Interviewer: Which surface of the target, the ribonuclease VapC from Actinomycetes, does this minibinder cover?

The target sequence is: MSSALLDTSALINAVDADAVEELPFDRLFISSLSYAELRLGLVTARDVRTLRQRSRRIESIERSFGRGLPFDDACALEYEQLVQLSVDHGLSARSHTVDRMIAAVAVAHEIPLVTSNGSDVRGLESVLDIVVL

The starting binder is: PPRLMTEEQIEAIIAILRRGAERLPDSPELRYLLQLNVRLREMKRDGLPPGADVERMLRRFENLARKHADNPAYVEVAREAAAVLR

Folding the sequences together gives this model.
């Protein structure tokens, strides 16, 4: 049984394209951090139409995925090590923070990370299976 | 409830990983696991909640051996560390 974690970019793209069922995994998860990022979009929406669109997307995602995998203390420990690995590859310790936190959730559960933007998790390929859409 | 790693198990794993790093000095995976276990040792000595259990760490080493099945240095390190946890 194959499982994977979608980061926020892949989640939005797959949902918007109605393509979640086409992903080659038996079980798909998302992180609570992705819900946090989606809800930030409600605060930053500049007009009512955008707010309603983003709200409906969150509702659809909640129906499809339910609870997100939590970012807990085990994830925080993994996060430190992933940032150290990123720094060892010459990347900034302070860039892509939420993306690296979501990657820590995937590492802690030992499942691949699915992303639409591999640059956000560059340098992590040695300890995390990354699938770029 | 999950079985928690003892300080003795963590120390043994650190020693195994340091020796493995002599054979694989450029391995990001061994460096990662070494740093993780060093941090776990510090947490346990400080009385902080455990960050990892035996079964999760065991799976990490089993996956390492599987991923690098064609490299004896990785397989030997991974299996020696897994044996500490069994």
């Amino acid at each position: 049984m194959s499982s994977a974690l979608l980061d926020t970019s892949a989640l939005i793209n797959a949902v918007d394209a109605d393509a979640v069922e086409e992903l080659p995994f038996d079980r798909l998860f998302i992180s609570s951090l992705s819900y946090a990022e989606l809800r930030l979009g409600l605060v930053t929406a500049r007009d009512v139409r955008t707010l309603r669109q983003r709200s409906r997307r969150i509702e659809s995602i909640e129906r499809s995925f339910g609870r997100g995998l939590p970012f807990d203390d085990a994830c925080a420990l993994e996060y430190e090590q992933l940032v150290q690995l990123s720094v060892d590859h010459g990347l900034s310790a302070r860039s892509h923070t939420v993306d690296r936190m979501i990657a820590a959730v995937a590492v802690a559960h030992e499942i691949p990370l699915v992303t639409s933007n591999g640059s956000d998790v560059r340098g992590l390929e040695s300890v995390l299976d990354i699938v770029v859409l | 409830p999950p079985r928690l790693m003892t300080e003795e198990q963590i120390e043994a794993i650190i020693a195994i990983l340091r020796r493995g790093a002599e054979r694989l000095p450029d391995s990001p995976e061994l460096r990662y696991l070494l740093q993780l276990n060093v941090r776990l040792r510090e947490m346990k000595r400080d009385g902080l909640p455990p960050g990892a259990d035996v079964e999760r760490m065991l799976r990490r080493f089993e996956n390492l051996a599987r991923k690098h099945a064609d490299n004896p240095a990785y397989v030997e390190v991974a299996r020696e560390a897994a044996a500490v946890l069994r």

Designer: It covers a helical stretch from Asp73 to His89, a patch around Ala108 and Glu110, and a loop bearing Ser126 and Val127. Acidic side chains lie beside exposed hydrophobic ones, facing the binder's second and third helices. All structures and binding effects here are computed predictions, not measurements.

Interviewer: The first trial changes the binder's isoleucine 14 to valine and proline 28 to glutamate. What do the original residues touch?

Designer: Ile14, in the first helix, has no lasting target contact, while Pro28, in the second, rests against the target's Ser126. The variant is a far better predicted binder and becomes the reference, the best design so far and the base for further mutations. Val14 stays off the target, but Glu28 lies against Leu85, His89 and Ser126, hydrogen bonding to the histidine and serine. Its reach and carboxylate probably explain the gain, though neither mutation is tested alone.

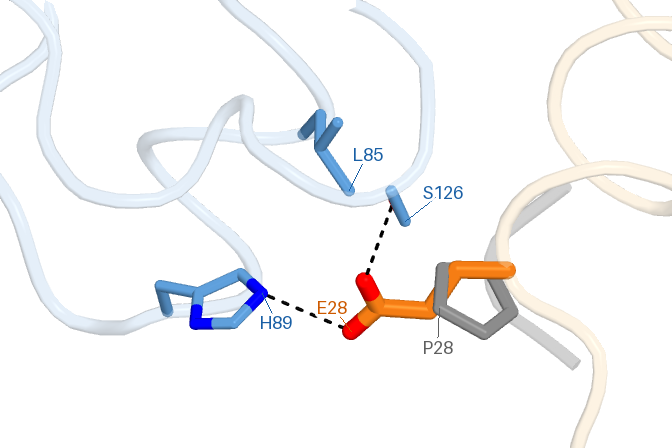
Proline 28 to glutamate beside Leu85, His89 and Ser126, with the old side chain gray, the new one orange and target residues blue. In every panel, a dashed line is a polar contact in that particular model; some don't hold up in repeat predictions, and the text doesn't count them.

Interviewer: What about arginine 60 to lysine, in the third helix?

Designer: Arg60 forms salt bridges with the target's Glu78 and Glu110. Predicted binding is about the same, so the reference stands. Lys60 keeps those bridges and adds a hydrogen bond to the target's Val107 backbone, suggesting that either positive side chain can serve.

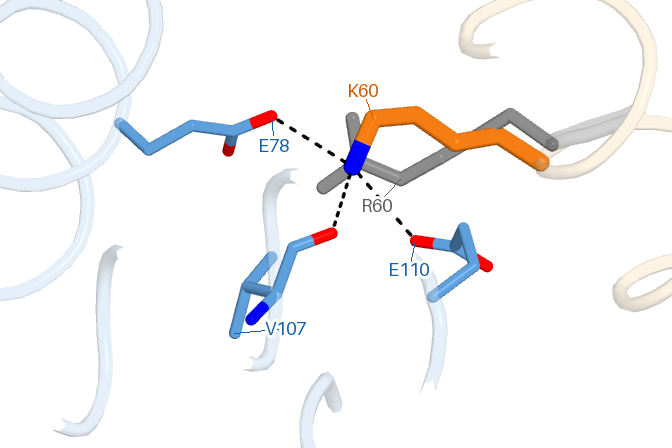
Arginine 60 to lysine, with the target's Glu78, Val107 and Glu110.

Interviewer: And tyrosine 32 to valine, together with arginine 60 to lysine?

Designer: Besides Arg60's salt bridges, this involves the second helix's Tyr32, which hydrogen bonds to the target's Glu78 side chain and backbone and nestles against Gln81, Leu82 and Val127. The pair is predicted to bind far worse, with no reliable placement on the target. Since lysine alone is tolerated, valine is the likely cause: it lacks both the ring and the hydroxyl.

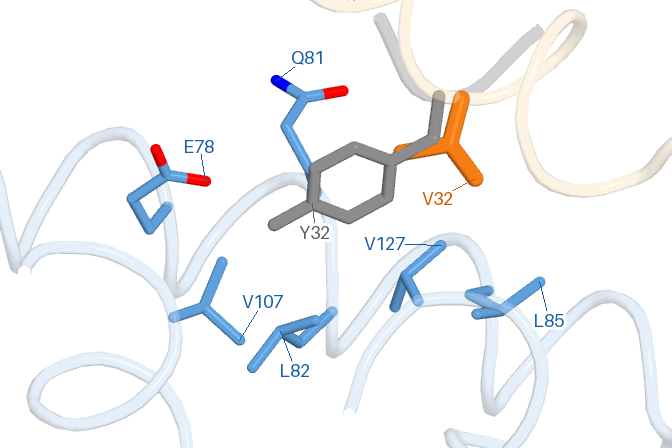
Tyrosine 32 to valine, with the target's Glu78, Gln81, Leu82, Leu85, Val107 and Val127.

Interviewer: How do glutamate 28 to proline and glutamine 35 to glutamate fare?

Designer: Glu28 bonds to the target's His89 and Ser126, and Gln35, further along the helix, grazes Gln81. The modelled interface deteriorates sharply, leaving no trustworthy arrangement. Proline cannot make those hydrogen bonds, and Glu35 brings negative charge toward an acidic surface, so either could contribute.

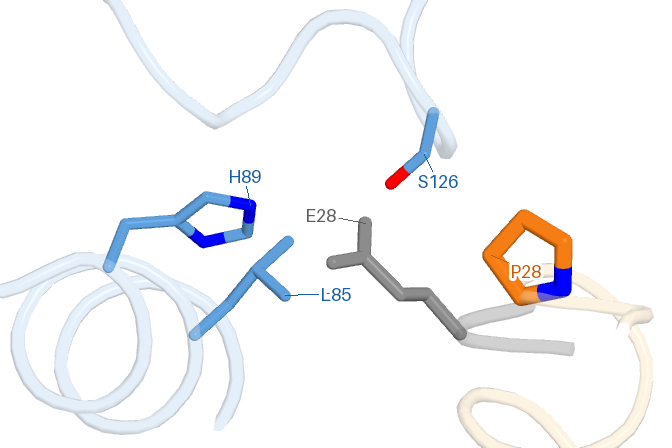
Glutamate 28 to proline, with the target's Leu85, His89 and Ser126.

Interviewer: Next come leucine 36 to tyrosine and methionine 43 to asparagine.

Designer: Both second-helix residues lean on the target's Leu77, and Leu36 also meets Gln81. Predicted binding is essentially unchanged, and the reference stays. Tyr36 keeps those contacts and adds Glu78, while Asn43 only brushes Leu77. The binder's Pro49 picks up Asp73, but Tyr32 loses its bond to the Glu78 backbone. Gains and losses may cancel.

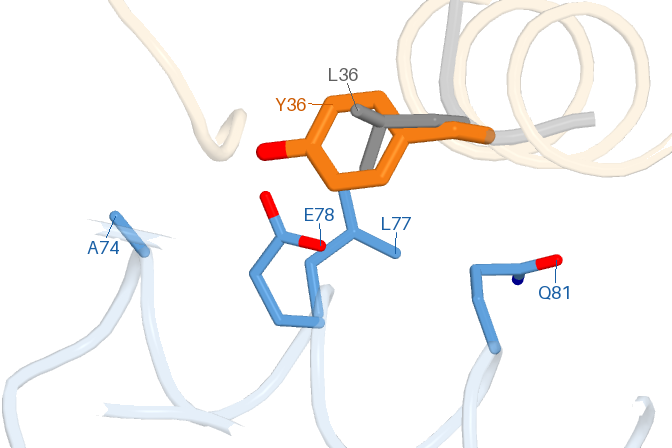
Leucine 36 to tyrosine, with the target's Ala74, Leu77, Glu78 and Gln81.

Interviewer: Suppose we change leucine 36 to methionine and arginine 39 to glutamine.

Designer: Leu36 covers the target's Leu77 and Gln81, and Arg39, a turn away, forms a salt bridge with Glu80. This is a much poorer predicted binder, with no dependable docking. Position 36 can accommodate tyrosine, so I suspect the lost charge at 39, although flexible methionine may also fit badly.

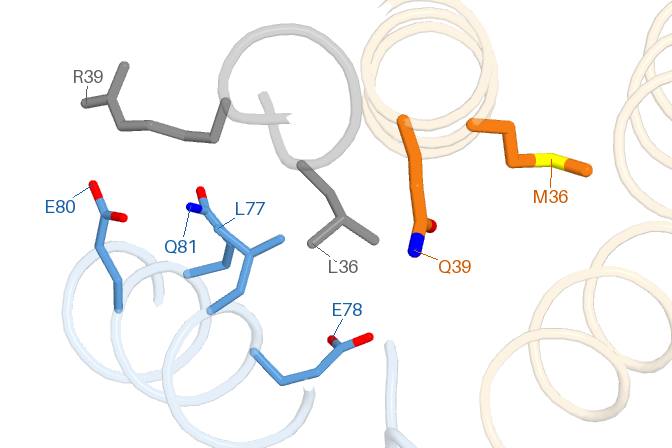
Leucine 36 to methionine and arginine 39 to glutamine, overlaid on the reference pose, with the target's Leu77, Glu78, Glu80 and Gln81.

Interviewer: What does arginine 60 to methionine do by itself?

Designer: It replaces the partner of the target's Glu78 and Glu110, and is predicted to weaken binding greatly. No convincing complex emerges. Methionine is long but neutral, so the contrast with lysine points to positive charge as the requirement.

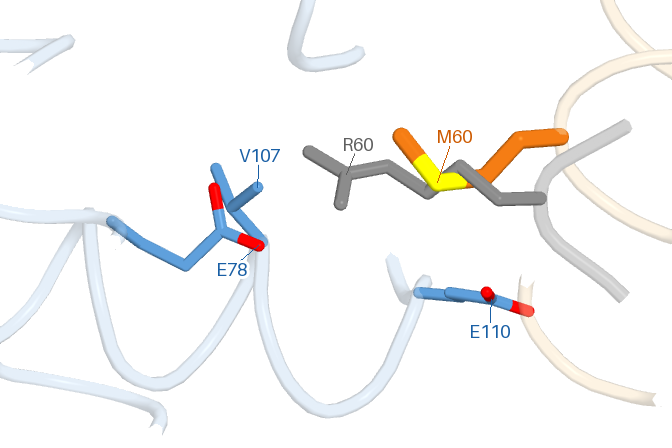
Arginine 60 to methionine, with the target's Glu78, Val107 and Glu110.

Interviewer: Then arginine 39 to histidine, with proline 50 to aspartate?

Designer: Arg39 pairs with the target's Glu80, and Pro50, in a loop, sits against Asp73. The variant is predicted to bind much worse, and its position is uncertain. Histidine is shorter and mostly uncharged, while aspartate could repel Asp73 and loosen the loop. This trial cannot separate those explanations.

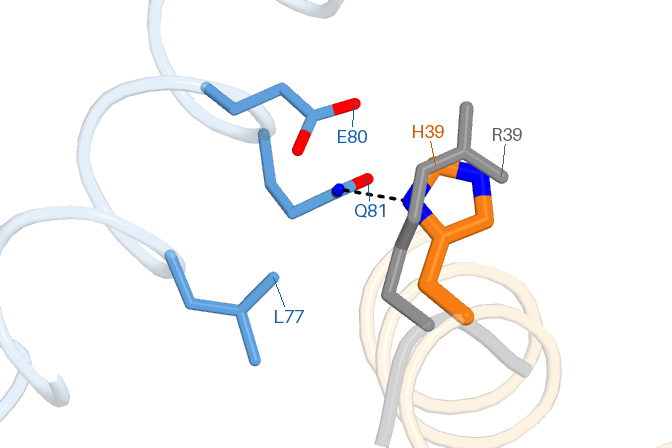
Arginine 39 to histidine, with the target's Leu77, Glu80 and Gln81.

Interviewer: What happens with leucine 40 to isoleucine and arginine 60 to serine?

Designer: Leu40, in the second helix, contacts the target's Leu77, and Arg60 spans Glu78 and Glu110. The modelled interface deteriorates severely, with no credible binding geometry. Losing the charge at 60 could suffice, so isoleucine's own effect remains unknown.

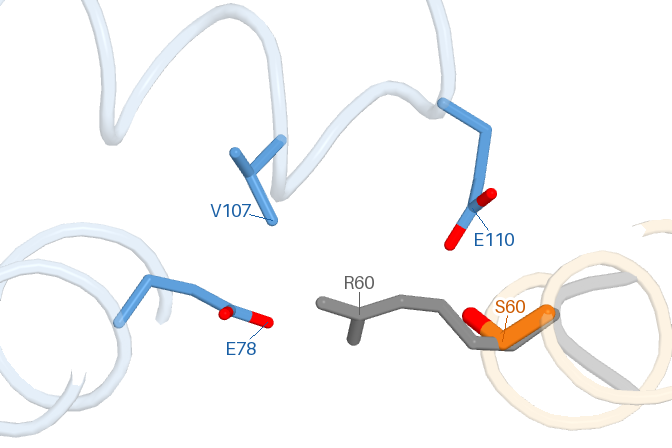
Arginine 60 to serine, overlaid on the reference pose, with the target's Glu78, Val107 and Glu110.

Interviewer: Consider glutamate 29 to glutamine and tyrosine 32 to arginine.

Designer: Glu29 skims the target's Ser126 and Val127, while Tyr32 bonds to Glu78 and lies against Gln81, Leu82 and Val127. The result is a far poorer predicted binder that finds no reliable seat. Arginine, like valine, probably cannot replace an aromatic ring on this partly hydrophobic patch, though Gln29 may share responsibility.

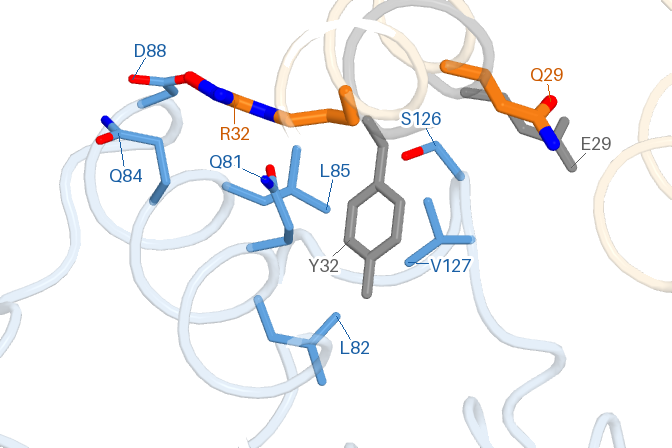
Tyrosine 32 to arginine and glutamate 29 to glutamine, with the target's Gln81, Leu82, Gln84, Leu85, Asp88, Ser126 and Val127.

Interviewer: How about asparagine 37 to phenylalanine?

Designer: Asn37, in the second helix, makes no persistent target contact. The mutation is predicted to strengthen binding, and this variant becomes the reference. Phe37 does not engage the target either, so contacts offer no explanation. It might steady the binder's own fold.

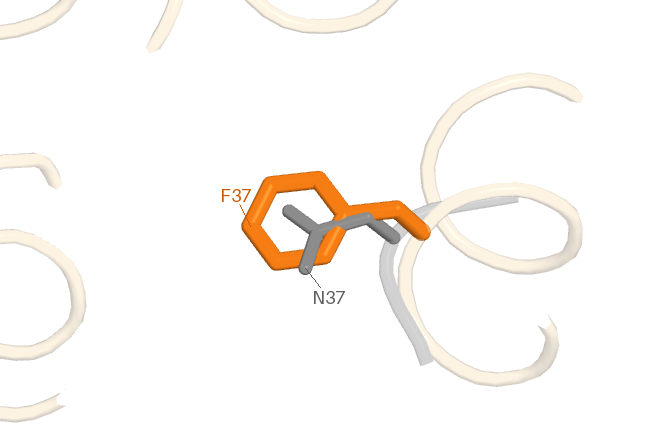
Asparagine 37 to phenylalanine, with no target residue close enough to draw.

Interviewer: And arginine 31 to lysine with arginine 60 to isoleucine?

Designer: Arg31, in the second helix, only just reaches the target's Asp88, whereas Arg60 pairs with Glu78 and Glu110. Together the mutations are predicted to weaken binding drastically, and no well-defined complex forms. Lys31 preserves its charge, making the neutral residue at 60 the likelier cause.

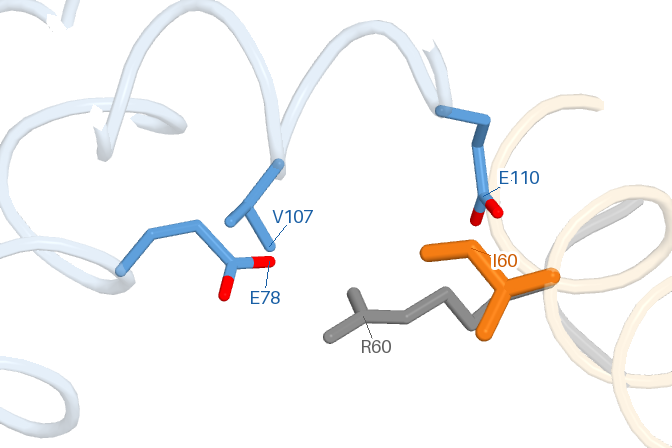
Arginine 60 to isoleucine, overlaid on the reference pose, with the target's Glu78, Val107 and Glu110.

Interviewer: What follows from glutamate 8 to alanine?

Designer: Glu8 sits in the first helix, without regular target contact. Predicted binding holds level, so the mutation is not kept. Ala8 also stays clear of the target, which presumably explains the indifference.

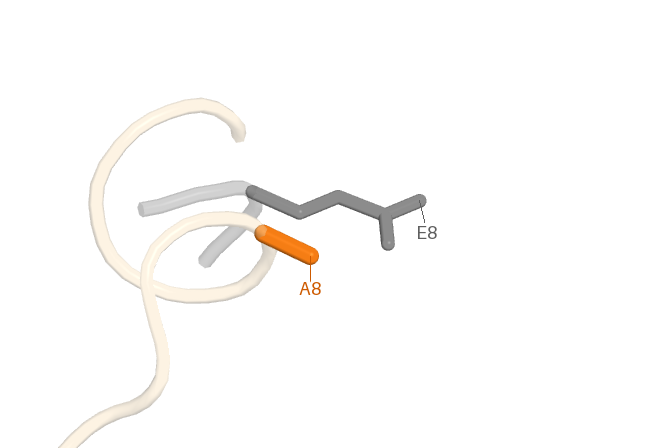
Glutamate 8 to alanine, with no target residue close enough to draw.

Interviewer: Now take leucine 4 to glutamate and alanine 52 to valine.

Designer: Both are loop residues with no sustained target contact. The modelled interface improves, and both mutations enter the reference. Glu4 remains off the target, Val52 lightly touches Ala74, and the binder's Pro49 settles against Asp73. The loop may sit more snugly, but these modest contacts do not establish which mutation helps.

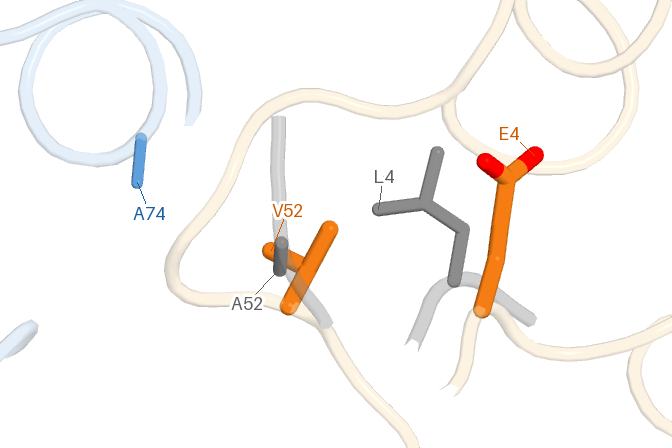
Alanine 52 to valine and leucine 4 to glutamate, with the target's Ala74.

Interviewer: What about glycine 51 to methionine and arginine 56 to tryptophan?

Designer: Gly51, in that loop, grazes the target's Ala74, and Arg56, in the third helix, hydrogen bonds to the Ala108 backbone. This variant is predicted to bind far worse. Yet Met51 meets Asp73, Trp56 keeps the backbone bond while pressing on Ala74, Glu78 and Ala108, and the binder's Asn63 leans on Glu110. Elsewhere, Met43 loses the target's Leu77, Pro49 loses Asp73, and Lys67 loses its bond to the Ser126 backbone. The added bulk may shift the binder, and removing a positive charge could also hurt.

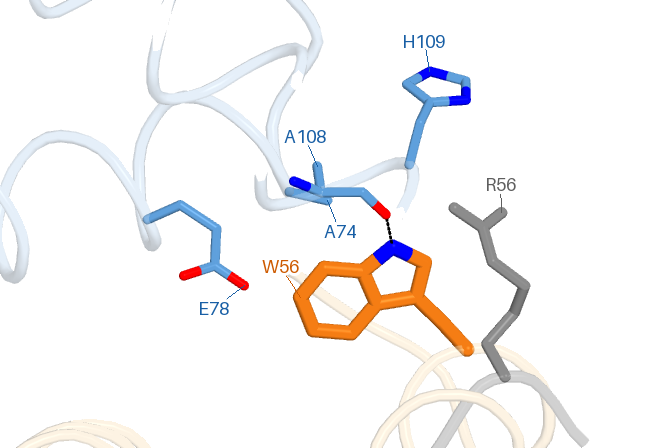
Arginine 56 to tryptophan, with the target's Ala74, Glu78, Ala108 and His109.

Interviewer: And glutamate 28 to asparagine with lysine 67 to threonine?

Designer: Glu28 bonds to the target's His89 and Ser126, and Lys67, in the third helix, to the Ser126 backbone. It is a much poorer predicted binder, lacking a dependable placement. Both replacements are shorter and neutral, so either may fail to reach its partners.

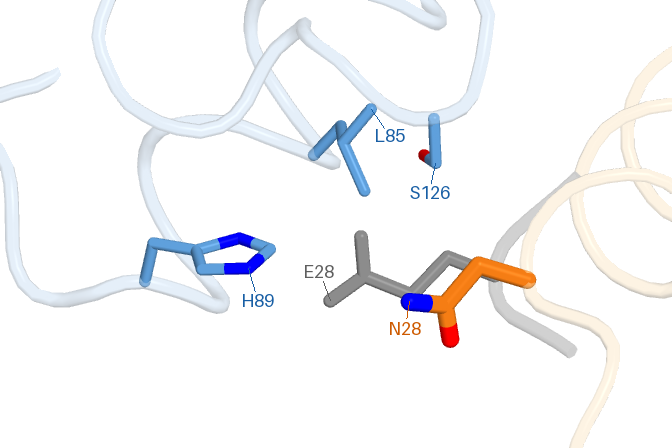
Glutamate 28 to asparagine, with the target's Leu85, His89 and Ser126.

Interviewer: Which design comes out best overall?

Designer: The one combining leucine 4 to glutamate, isoleucine 14 to valine, proline 28 to glutamate, asparagine 37 to phenylalanine and alanine 52 to valine. It is predicted to bind far better than the start, with a confidently modelled interface.

Its sequence is: PPREMTEEQIEAIVAILRRGAERLPDSEELRYLLQLFVRLREMKRDGLPPGVDVERMLRRFENLARKHADNPAYVEVAREAAAVLR

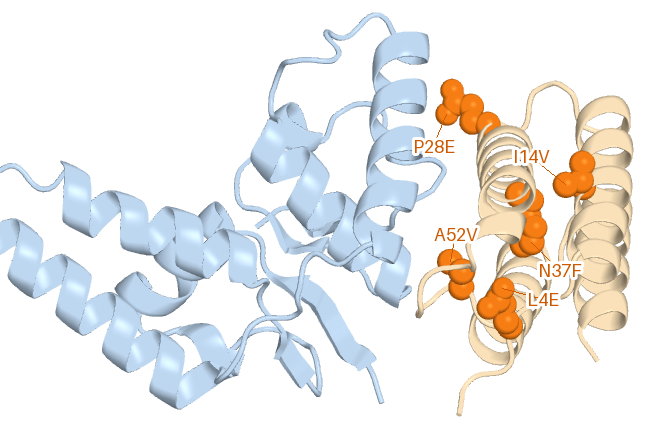
The final complex, with the target pale blue, the binder pale orange and side chains that differ from the start as orange spheres.

Interviewer: So what does this target want from a binder?

Designer: Most clearly, the predictions favor a positive charge at binder position 60, arginine or lysine, facing the target's Glu78 and Glu110. On evidence from paired mutations, they also favor Tyr32 against Glu78, Leu82 and Val127, Glu28 reaching His89 and Ser126, and Arg39 opposite Glu80. The best design also covers the target's Leu77 with hydrophobic Leu36 and Met43, though tyrosine and asparagine together are tolerated there, and its long Arg56 and Lys67 reach the target's backbone. Phe37 is favored without steady target contact. The predictions argue against neutralizing position 60 and, less certainly, against replacing the ring at 32, shortening the polar side chains at 28, 39 and 67, adding acid near the target's carboxylates, or crowding positions 51 and 56.